# A nanobody against the DRBM domain of a rice RNA-binding protein

## The starting design and its footprint

We begin with a nanobody that sits against two helices of its target, holding on mainly through its CDR2 and CDR3 loops. The target is the DRBM domain of double-stranded RNA-binding protein 1 from rice, Oryza sativa subsp. japonica.

Here is the target sequence: SYKNLLQELAQKHGFSLPVYSTTSDGSVQVPMFKSTVVFQDGSFQGEPANTKKQAEMNAARVAFQHFED

And here is the starting nanobody: QVQLVESGGGLVQAGGSLRLSCAASGITFSTFSMAWYRQDPGKQRALVARIYRRGPTQYDDSVKGRFTISRDNAKNTVHLQMNSLKPEDTAVYYCNADSFRDGLDYWGQGTQVTVSS

Predicted starting complex, target first:
């Protein structure tokens, strides 16, 4: 998963581990989540998702692609 | 055969500048993160600067604002611009090529930097 890849990149290169912050749409019969990950002095926001887990995965993908893909 | 060949080291007075270069062959250069490490006698190699394949950089705190890493994928080279040099910067400097996804890790033979007061 991109969360695992981002963590492995941090560990290999001596960064602090990624830190996730997730907000939800408070209007909600169907919650939508949006996560931001802070990694290597950058902040990376992912696409909204129906679960917190998927929103975090989306943020991790943006961060990892910024460095490696 | 993979080769990383460092150049640009030497003796310089404190406050001076040097530019290190590393020429890579035998790898698909654009798929590697490139880095400079230093080694002091009796110690393990320590990161000085890294540049990821997509361009983001990482620096040891002791060199931030003084050193700049850059890469030229067309020429398969990485450079370390070393400004405001201090005697503490005296070390052997090594070029490193690292492929995170492939688990590959290659090293140059090193170039001596000596900063006199």

Residues are numbered sequentially along each chain, without an antibody numbering scheme. Every structure and binding outcome we discuss is a computational estimate, and none has been measured.

On the target, one helix presents Glu8, Leu9, Lys12 and His13, with Phe15 in the loop just beyond. The other runs through Phe64 to Phe67 and leads into an acidic tail, Glu68 and Asp69.

From the nanobody's CDR2, Arg50 rests on His13, Tyr52 lies among His13, Phe15 and Phe67, and Arg53 and Arg54 reach toward the tail. From CDR3, Asp98 pairs with Lys12, Phe100 spans the two helices, and Arg101 forms a salt bridge with Asp69. We compare each mutant with the baseline, meaning the best design so far.

## CDR1 and CDR2

Let's start in CDR1, with leucine in place of Thr31. The mutation is predicted to be neutral. Neither side chain keeps any lasting contact with the target, so the extra hydrophobic surface presumably has nothing to lie against. We keep threonine.

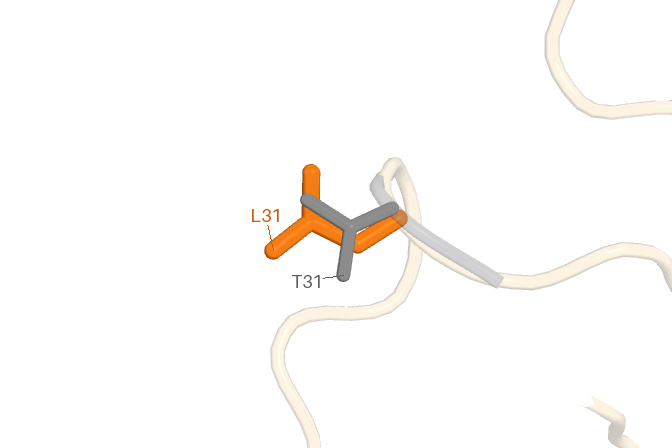
Leucine in place of Thr31, with no target residue near enough to draw; in the close-ups, old side chains are gray, new ones orange and target residues blue. Each close-up shows one of several predicted models, with close polar atoms joined by dashes; a bond that most other predictions lack is treated as absent in the text.

Two residues along, we put asparagine in place of Ser33. Predicted binding is much weaker. The serine only grazes the target's Glu68, yet the mutant has no reliable docked arrangement. So faint a contact hardly explains the result, though there may be too little room here for a larger side chain. Serine stays.

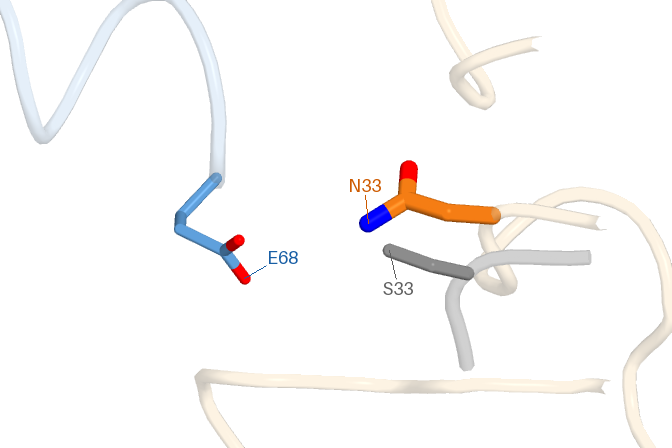
Asparagine in place of Ser33, shown with the target's Glu68.

Now to CDR2, and valine in place of Thr57. Predicted binding is about the same. Threonine makes a backbone hydrogen bond to the target's Gln40, whereas the similarly shaped valine just brushes that residue. The bond apparently contributes little, and the baseline is unchanged.

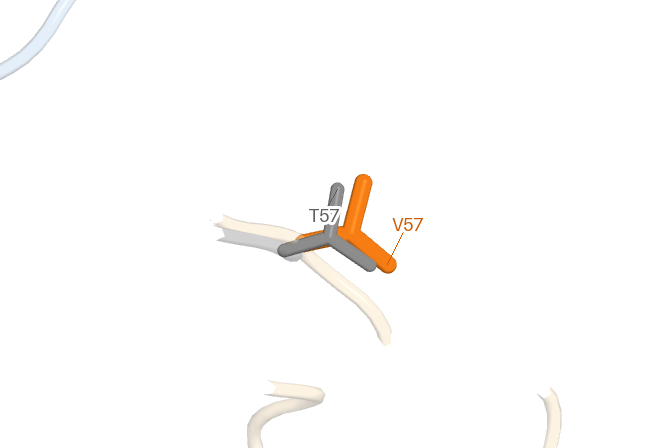
Valine in place of Thr57, with no target residue close enough to appear.

What about proline in place of Tyr52? That is predicted to be strongly deleterious. The tyrosine hydrogen-bonds to the target's His13 and nestles against His13, Phe15 and Phe67, a cluster of rings well suited to an aromatic partner. With proline, the complex can't be modelled convincingly. Losing the aromatic side chain is a likely cause, and proline may also strain the loop. We keep tyrosine.

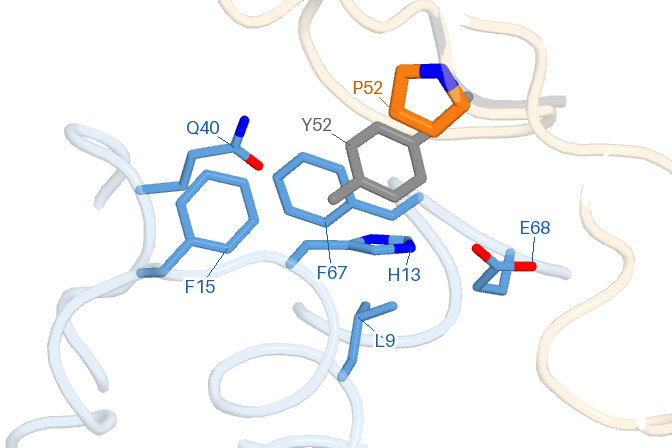
Proline in place of Tyr52, overlaid on the baseline's pose, with target residues including His13, Phe15 and Phe67.

## CDR3 and the Lys12 helix

Over in CDR3, we try leucine in place of Phe100, and the predicted effect is neutral. Leucine lies against the same target residues as phenylalanine: Glu8, Leu9, Lys12 and Phe64. Elsewhere, the nanobody's Ser33 gains a hydrogen bond to Glu68 and its Asp98 presses against Lys12, with no net benefit. This patch seems content with a sizeable hydrophobic side chain, aromatic or not. The baseline retains phenylalanine.

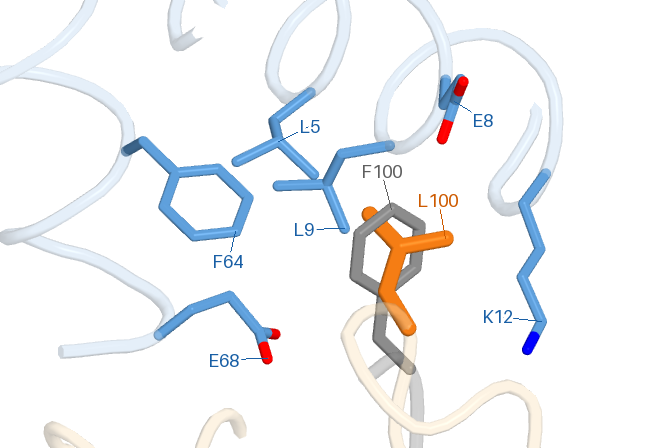
Leucine in place of Phe100, among the target's Leu5, Glu8, Leu9, Lys12, Phe64 and Glu68.

Next comes glutamate in place of Asp98. This mutation is predicted to be beneficial. Both acids form a salt bridge with the target's Lys12 and a hydrogen bond to His13, so the partners haven't changed. Glutamate is one methylene longer and may reach them more comfortably. The nanobody's Ser33 also bonds to Glu68, but we just saw that in a neutral mutant, so it is a doubtful explanation. The Glu98 design becomes our baseline.

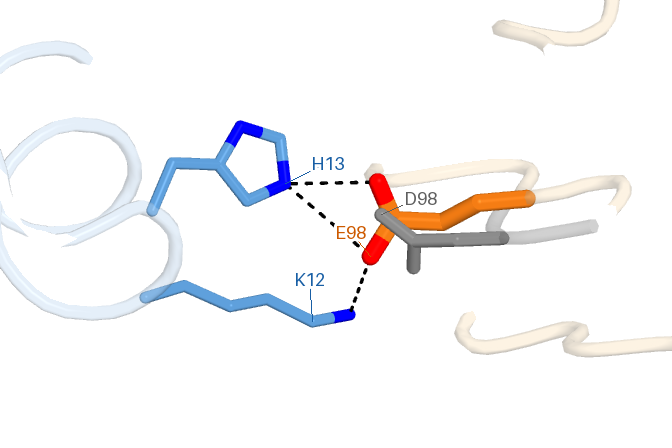
Glutamate in place of Asp98, beside the target's Lys12 and His13.

## The acidic tail and the His13 region

Back in CDR2, consider leucine in place of Arg54. Predicted binding becomes far weaker. In the baseline, this arginine lies along the target's His66, Phe67 and Asp69 and hydrogen-bonds to the backbone of Gln65 and Asp69. The leucine mutant finds no convincing fit. The carboxyl end of a helix exposes carbonyl oxygens, which suit a positive hydrogen-bond donor, and leucine has neither charge nor donor to offer. Arginine stays.

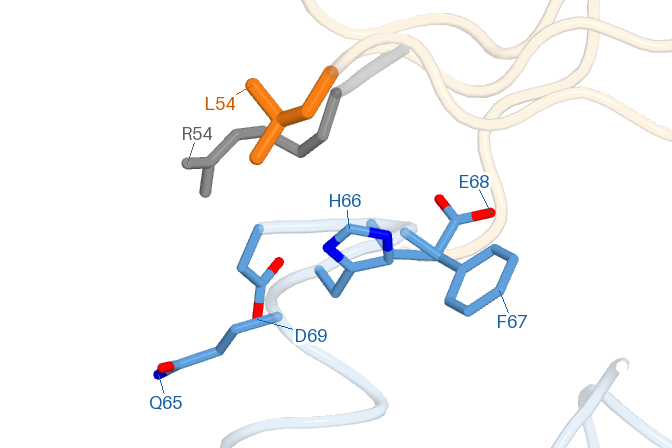
Leucine in place of Arg54, superimposed on the baseline's pose, with target residues Gln65 through Asp69.

With valine in place of Glu98, the prediction is strongly deleterious. Glutamate engages the target's Lys12 and His13 through its carboxylate, while valine's side chain can form neither a salt bridge nor a hydrogen bond. The mutant's position on the target is left uncertain, which suggests that those polar links help anchor CDR3. We hold on to glutamate.

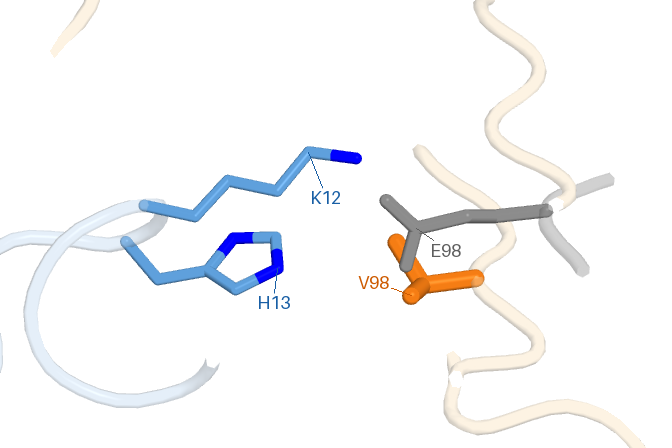
Valine in place of Glu98, with Lys12 and His13 of the target.

Now take glutamate in place of Arg50, in CDR2. Binding is predicted to be much weaker. The arginine leans on the target's His13, and with glutamate no dependable complex emerges. We have shortened the side chain and reversed its charge at once, so this mutant can't tell us which matters. The baseline keeps Arg50.

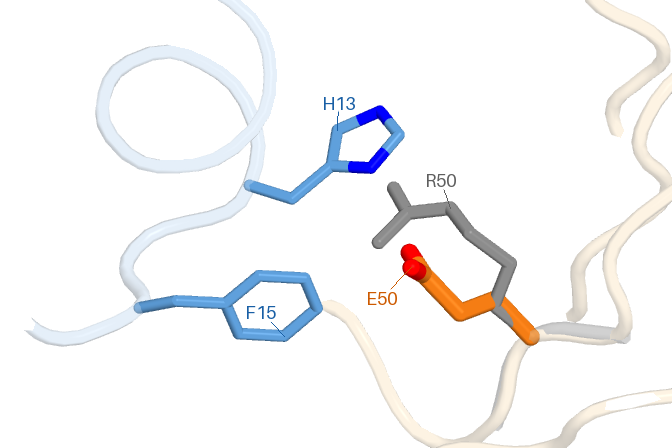
Glutamate in place of Arg50, laid over the baseline's pose, near the target's His13 and Phe15.

Serine in place of Arg54 is predicted to be highly deleterious. No trustworthy binding mode replaces the arginine's grip on the target between Gln65 and Asp69. Serine can donate a hydrogen bond, but it is short and uncharged, so polarity alone appears insufficient. We stay with arginine.

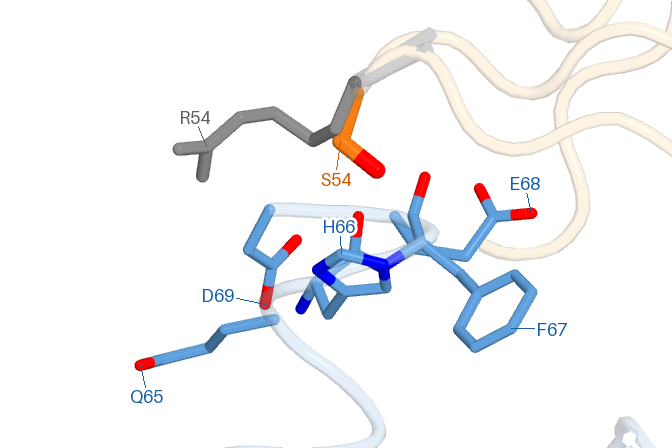
Serine in place of Arg54, overlaid on the baseline's pose, alongside target residues Gln65 through Asp69.

Next door, we put serine in place of Arg53, and predicted binding is stronger. The arginine rests on the target's Glu68 and hydrogen-bonds to its backbone, while serine bonds to the backbone of Phe67.

Notice how the surroundings rearrange. The nanobody's Arg54 trades its hydrogen bond to the Asp69 backbone for a salt bridge with that residue. Its Arg101 gives up a salt bridge to Asp69 and gains a hydrogen bond to the target's Tyr2. The target's Glu68, meanwhile, loses its bond with Ser33 and gains one with the backbone of Phe100. A smaller residue at position 53 plausibly lets the tail settle better between the loops, although we can't single out one contact as the cause. We carry Ser53 forward together with Glu98.

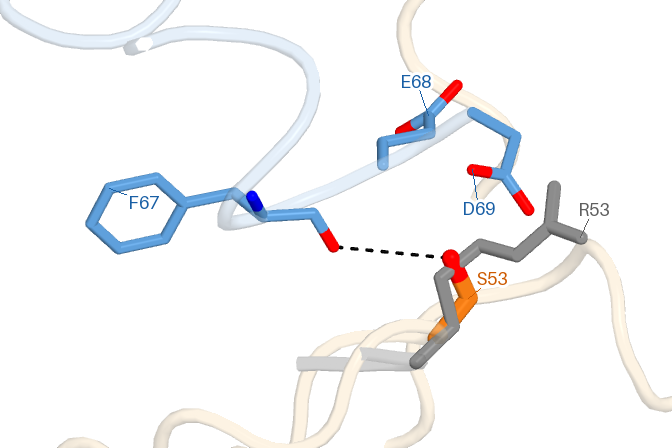
Serine in place of Arg53, with the target's Phe67, Glu68 and Asp69.

On this baseline we try histidine in place of Arg54. The predicted result is far weaker binding. Arginine now lies along the target from His66 to Asp69, bonds to the Gln65 backbone, pairs backbone to backbone with Phe67, and forms the Asp69 salt bridge. The histidine mutant can't be placed with any assurance. Like leucine and serine, histidine lacks arginine's reach and dependable positive charge, which may be why all three fare alike. Arg54 remains.

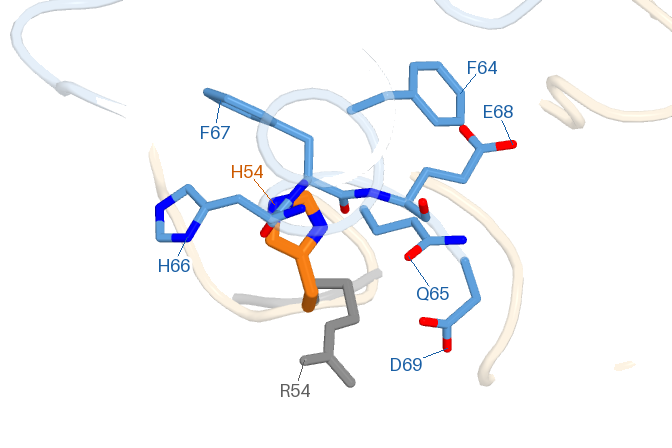
Histidine in place of Arg54, set onto the baseline's pose, with target residues Phe64 through Asp69.

In CDR3, alanine in place of Glu98 is predicted to be severely deleterious. The salt bridge to the target's Lys12 and the hydrogen bond to His13 disappear, leaving only a glancing touch on Lys12. Since both small alanine and branched valine do poorly, the missing carboxylate is a likelier explanation than crowding. Glutamate stays.

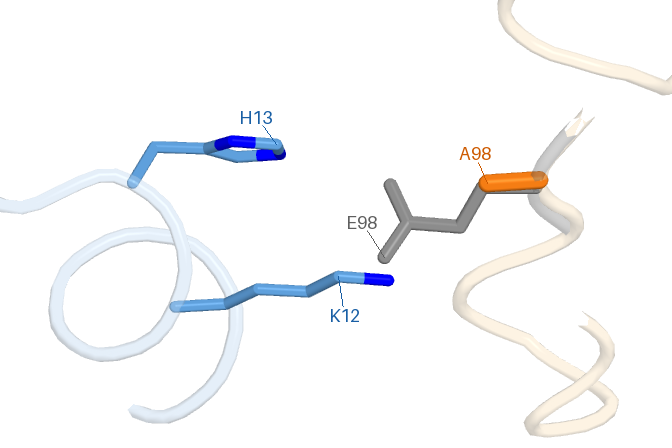
Alanine in place of Glu98, facing the target's Lys12 and His13.

## The aromatic cluster and the neighbouring loop positions

We return to CDR2 for serine in place of Tyr52. Predicted binding is a great deal weaker. Tyrosine's contacts with the target's His13, Phe15 and Phe67 give way to a complex with no well-defined arrangement. Serine has a hydroxyl too, but without the ring it probably can neither fill the space nor reach His13. The baseline is unchanged.

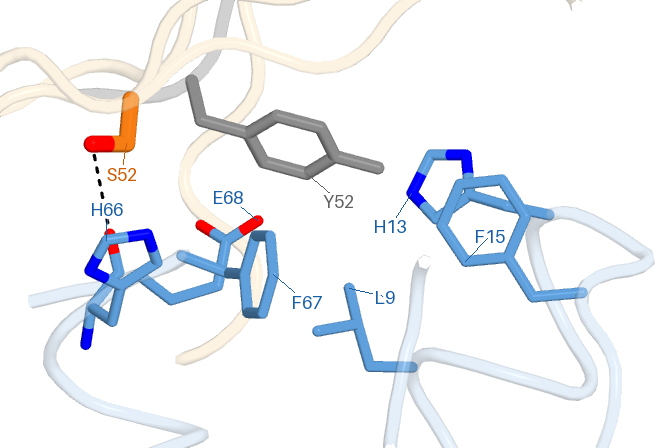
Serine in place of Tyr52, with target residues including Leu9, His13, Phe15 and Phe67.

The complementary mutation is phenylalanine in place of Tyr52. It is predicted to be deleterious, though less so than serine. The ring still sits against the target's His13, Phe15 and Phe67, but its hydrogen bond to His13 is gone.

Other contacts shift as well. The nanobody's Arg50 picks up a bond to His13, and Ser33 and Ser53 bond to Glu68. The backbones of Phe100 and Arg101 let go of Glu68, and the nanobody's Asp105 loses a salt bridge with Lys12. A reasonable reading is that the ring supports the docking while the hydroxyl refines it. We keep tyrosine.

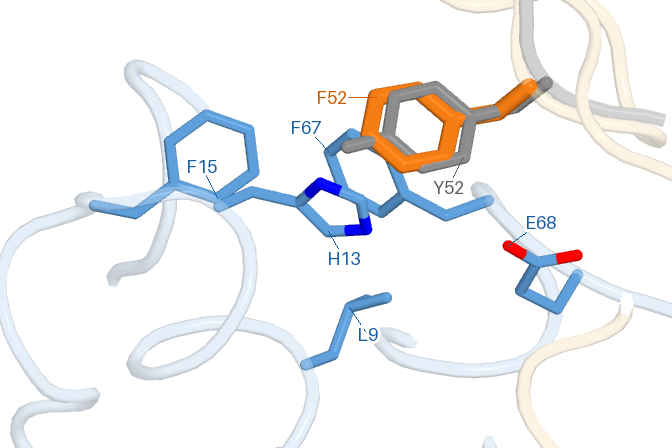
Phenylalanine in place of Tyr52, among the target's Leu9, His13, Phe15, Phe67 and Glu68.

Over to CDR3, with arginine in place of Ser99. The prediction is beneficial. Both side chains only skim the target's Glu68. Elsewhere, the nanobody's Arg101 comes to rest on Phe64, and its Asp105 loses the salt bridge to Lys12, so that bridge appears dispensable. Added positive charge near the acidic tail might help, or the loop might shift favorably, but the contacts don't settle it. Arg99 joins Ser53 and Glu98 in the baseline.

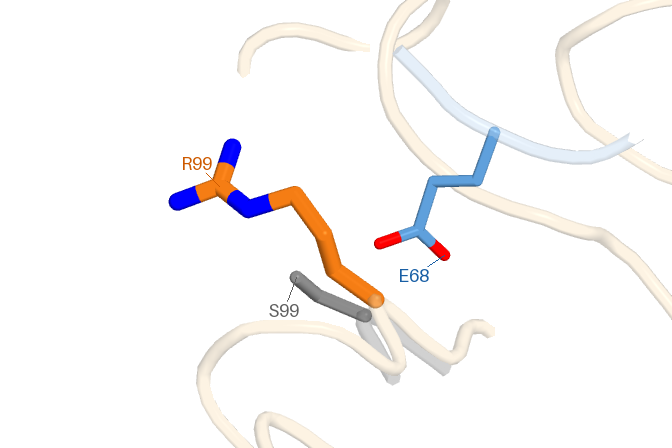
Arginine in place of Ser99, shown with the target's Glu68.

With glycine in place of Tyr52, predicted binding is much weaker. Glycine has no side chain to meet the target's His13, Phe15 and Phe67, and the mutant yields no credible complex. Proline, serine and glycine treat the backbone very differently, so their shared lack of an aromatic ring is the simplest explanation. Tyr52 stays.

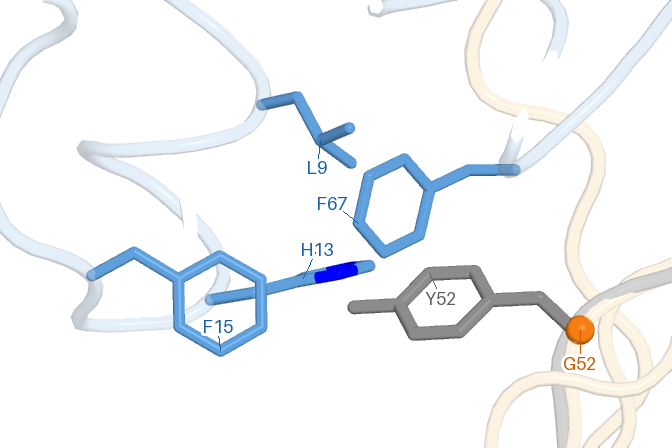
Glycine in place of Tyr52, overlaid on the baseline's pose, with the target's Leu9, His13, Phe15 and Phe67.

Asparagine in place of Arg50 is predicted to be strongly deleterious. The arginine lies against the target's His13, and the mutant has no secure placement. Asparagine is uncharged, so an added negative charge can't be the whole story at this position. Arginine's length, its positive charge or a role in supporting the nanobody's own loops may matter, but its modest contact doesn't account for so large an effect. We keep it.

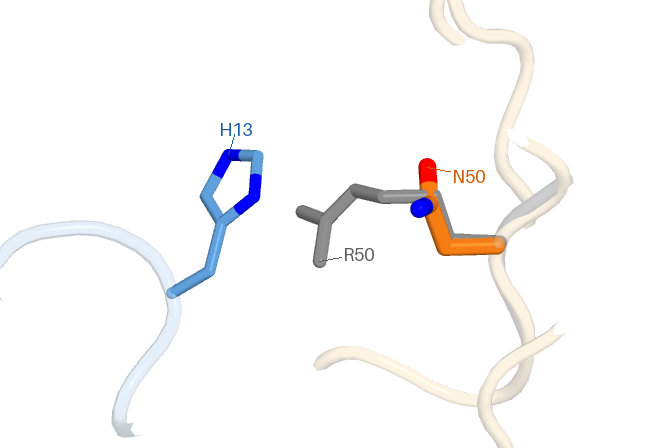
Asparagine in place of Arg50, superimposed on the baseline's pose, beside the target's His13.

## What the target wants from a binder

The best design overall has serine in place of Arg53, glutamate in place of Asp98 and arginine in place of Ser99. Its predicted binding is far stronger than that of the starting nanobody, and its interface is modelled with confidence.

Here is its sequence: QVQLVESGGGLVQAGGSLRLSCAASGITFSTFSMAWYRQDPGKQRALVARIYSRGPTQYDDSVKGRFTISRDNAKNTVHLQMNSLKPEDTAVYYCNAERFRDGLDYWGQGTQVTVSS

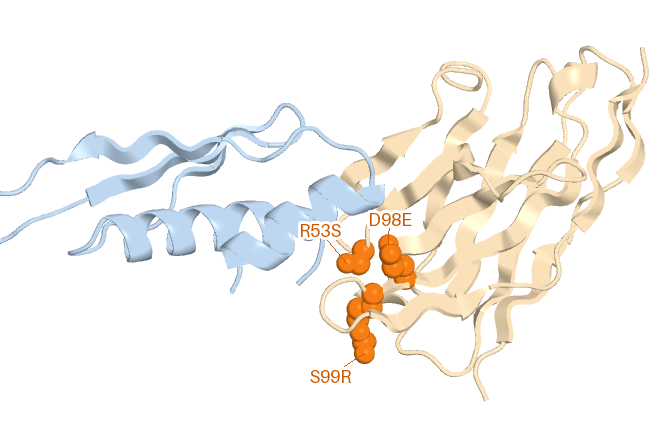
The whole final complex, with the target in pale blue, the nanobody in pale orange and the side chains that differ from the start as orange spheres.

So what should we take away? The predictions favor a binder that spans both helices and holds the acidic tail, with nanobody positions 50, 52, 54 and 98 carrying the interface. At 52 they favor an aromatic ring against the target's His13, Phe15 and Phe67, preferably with tyrosine's hydroxyl. At 98 they favor an acid facing Lys12 and His13, with glutamate ahead of aspartate. Arginine is preferred at 54, where it meets the helix end and Asp69, and at 50, beside His13.

Around these anchors, the predictions favor a small serine at 53 and arginine at 99, and they accept either phenylalanine or leucine at 100. Added hydrophobic character at 31 or 57 brings no predicted gain. What they argue against is removing the ring at 52, dropping the acid at 98, shortening the arginines at 50 and 54, or enlarging Ser33 to asparagine.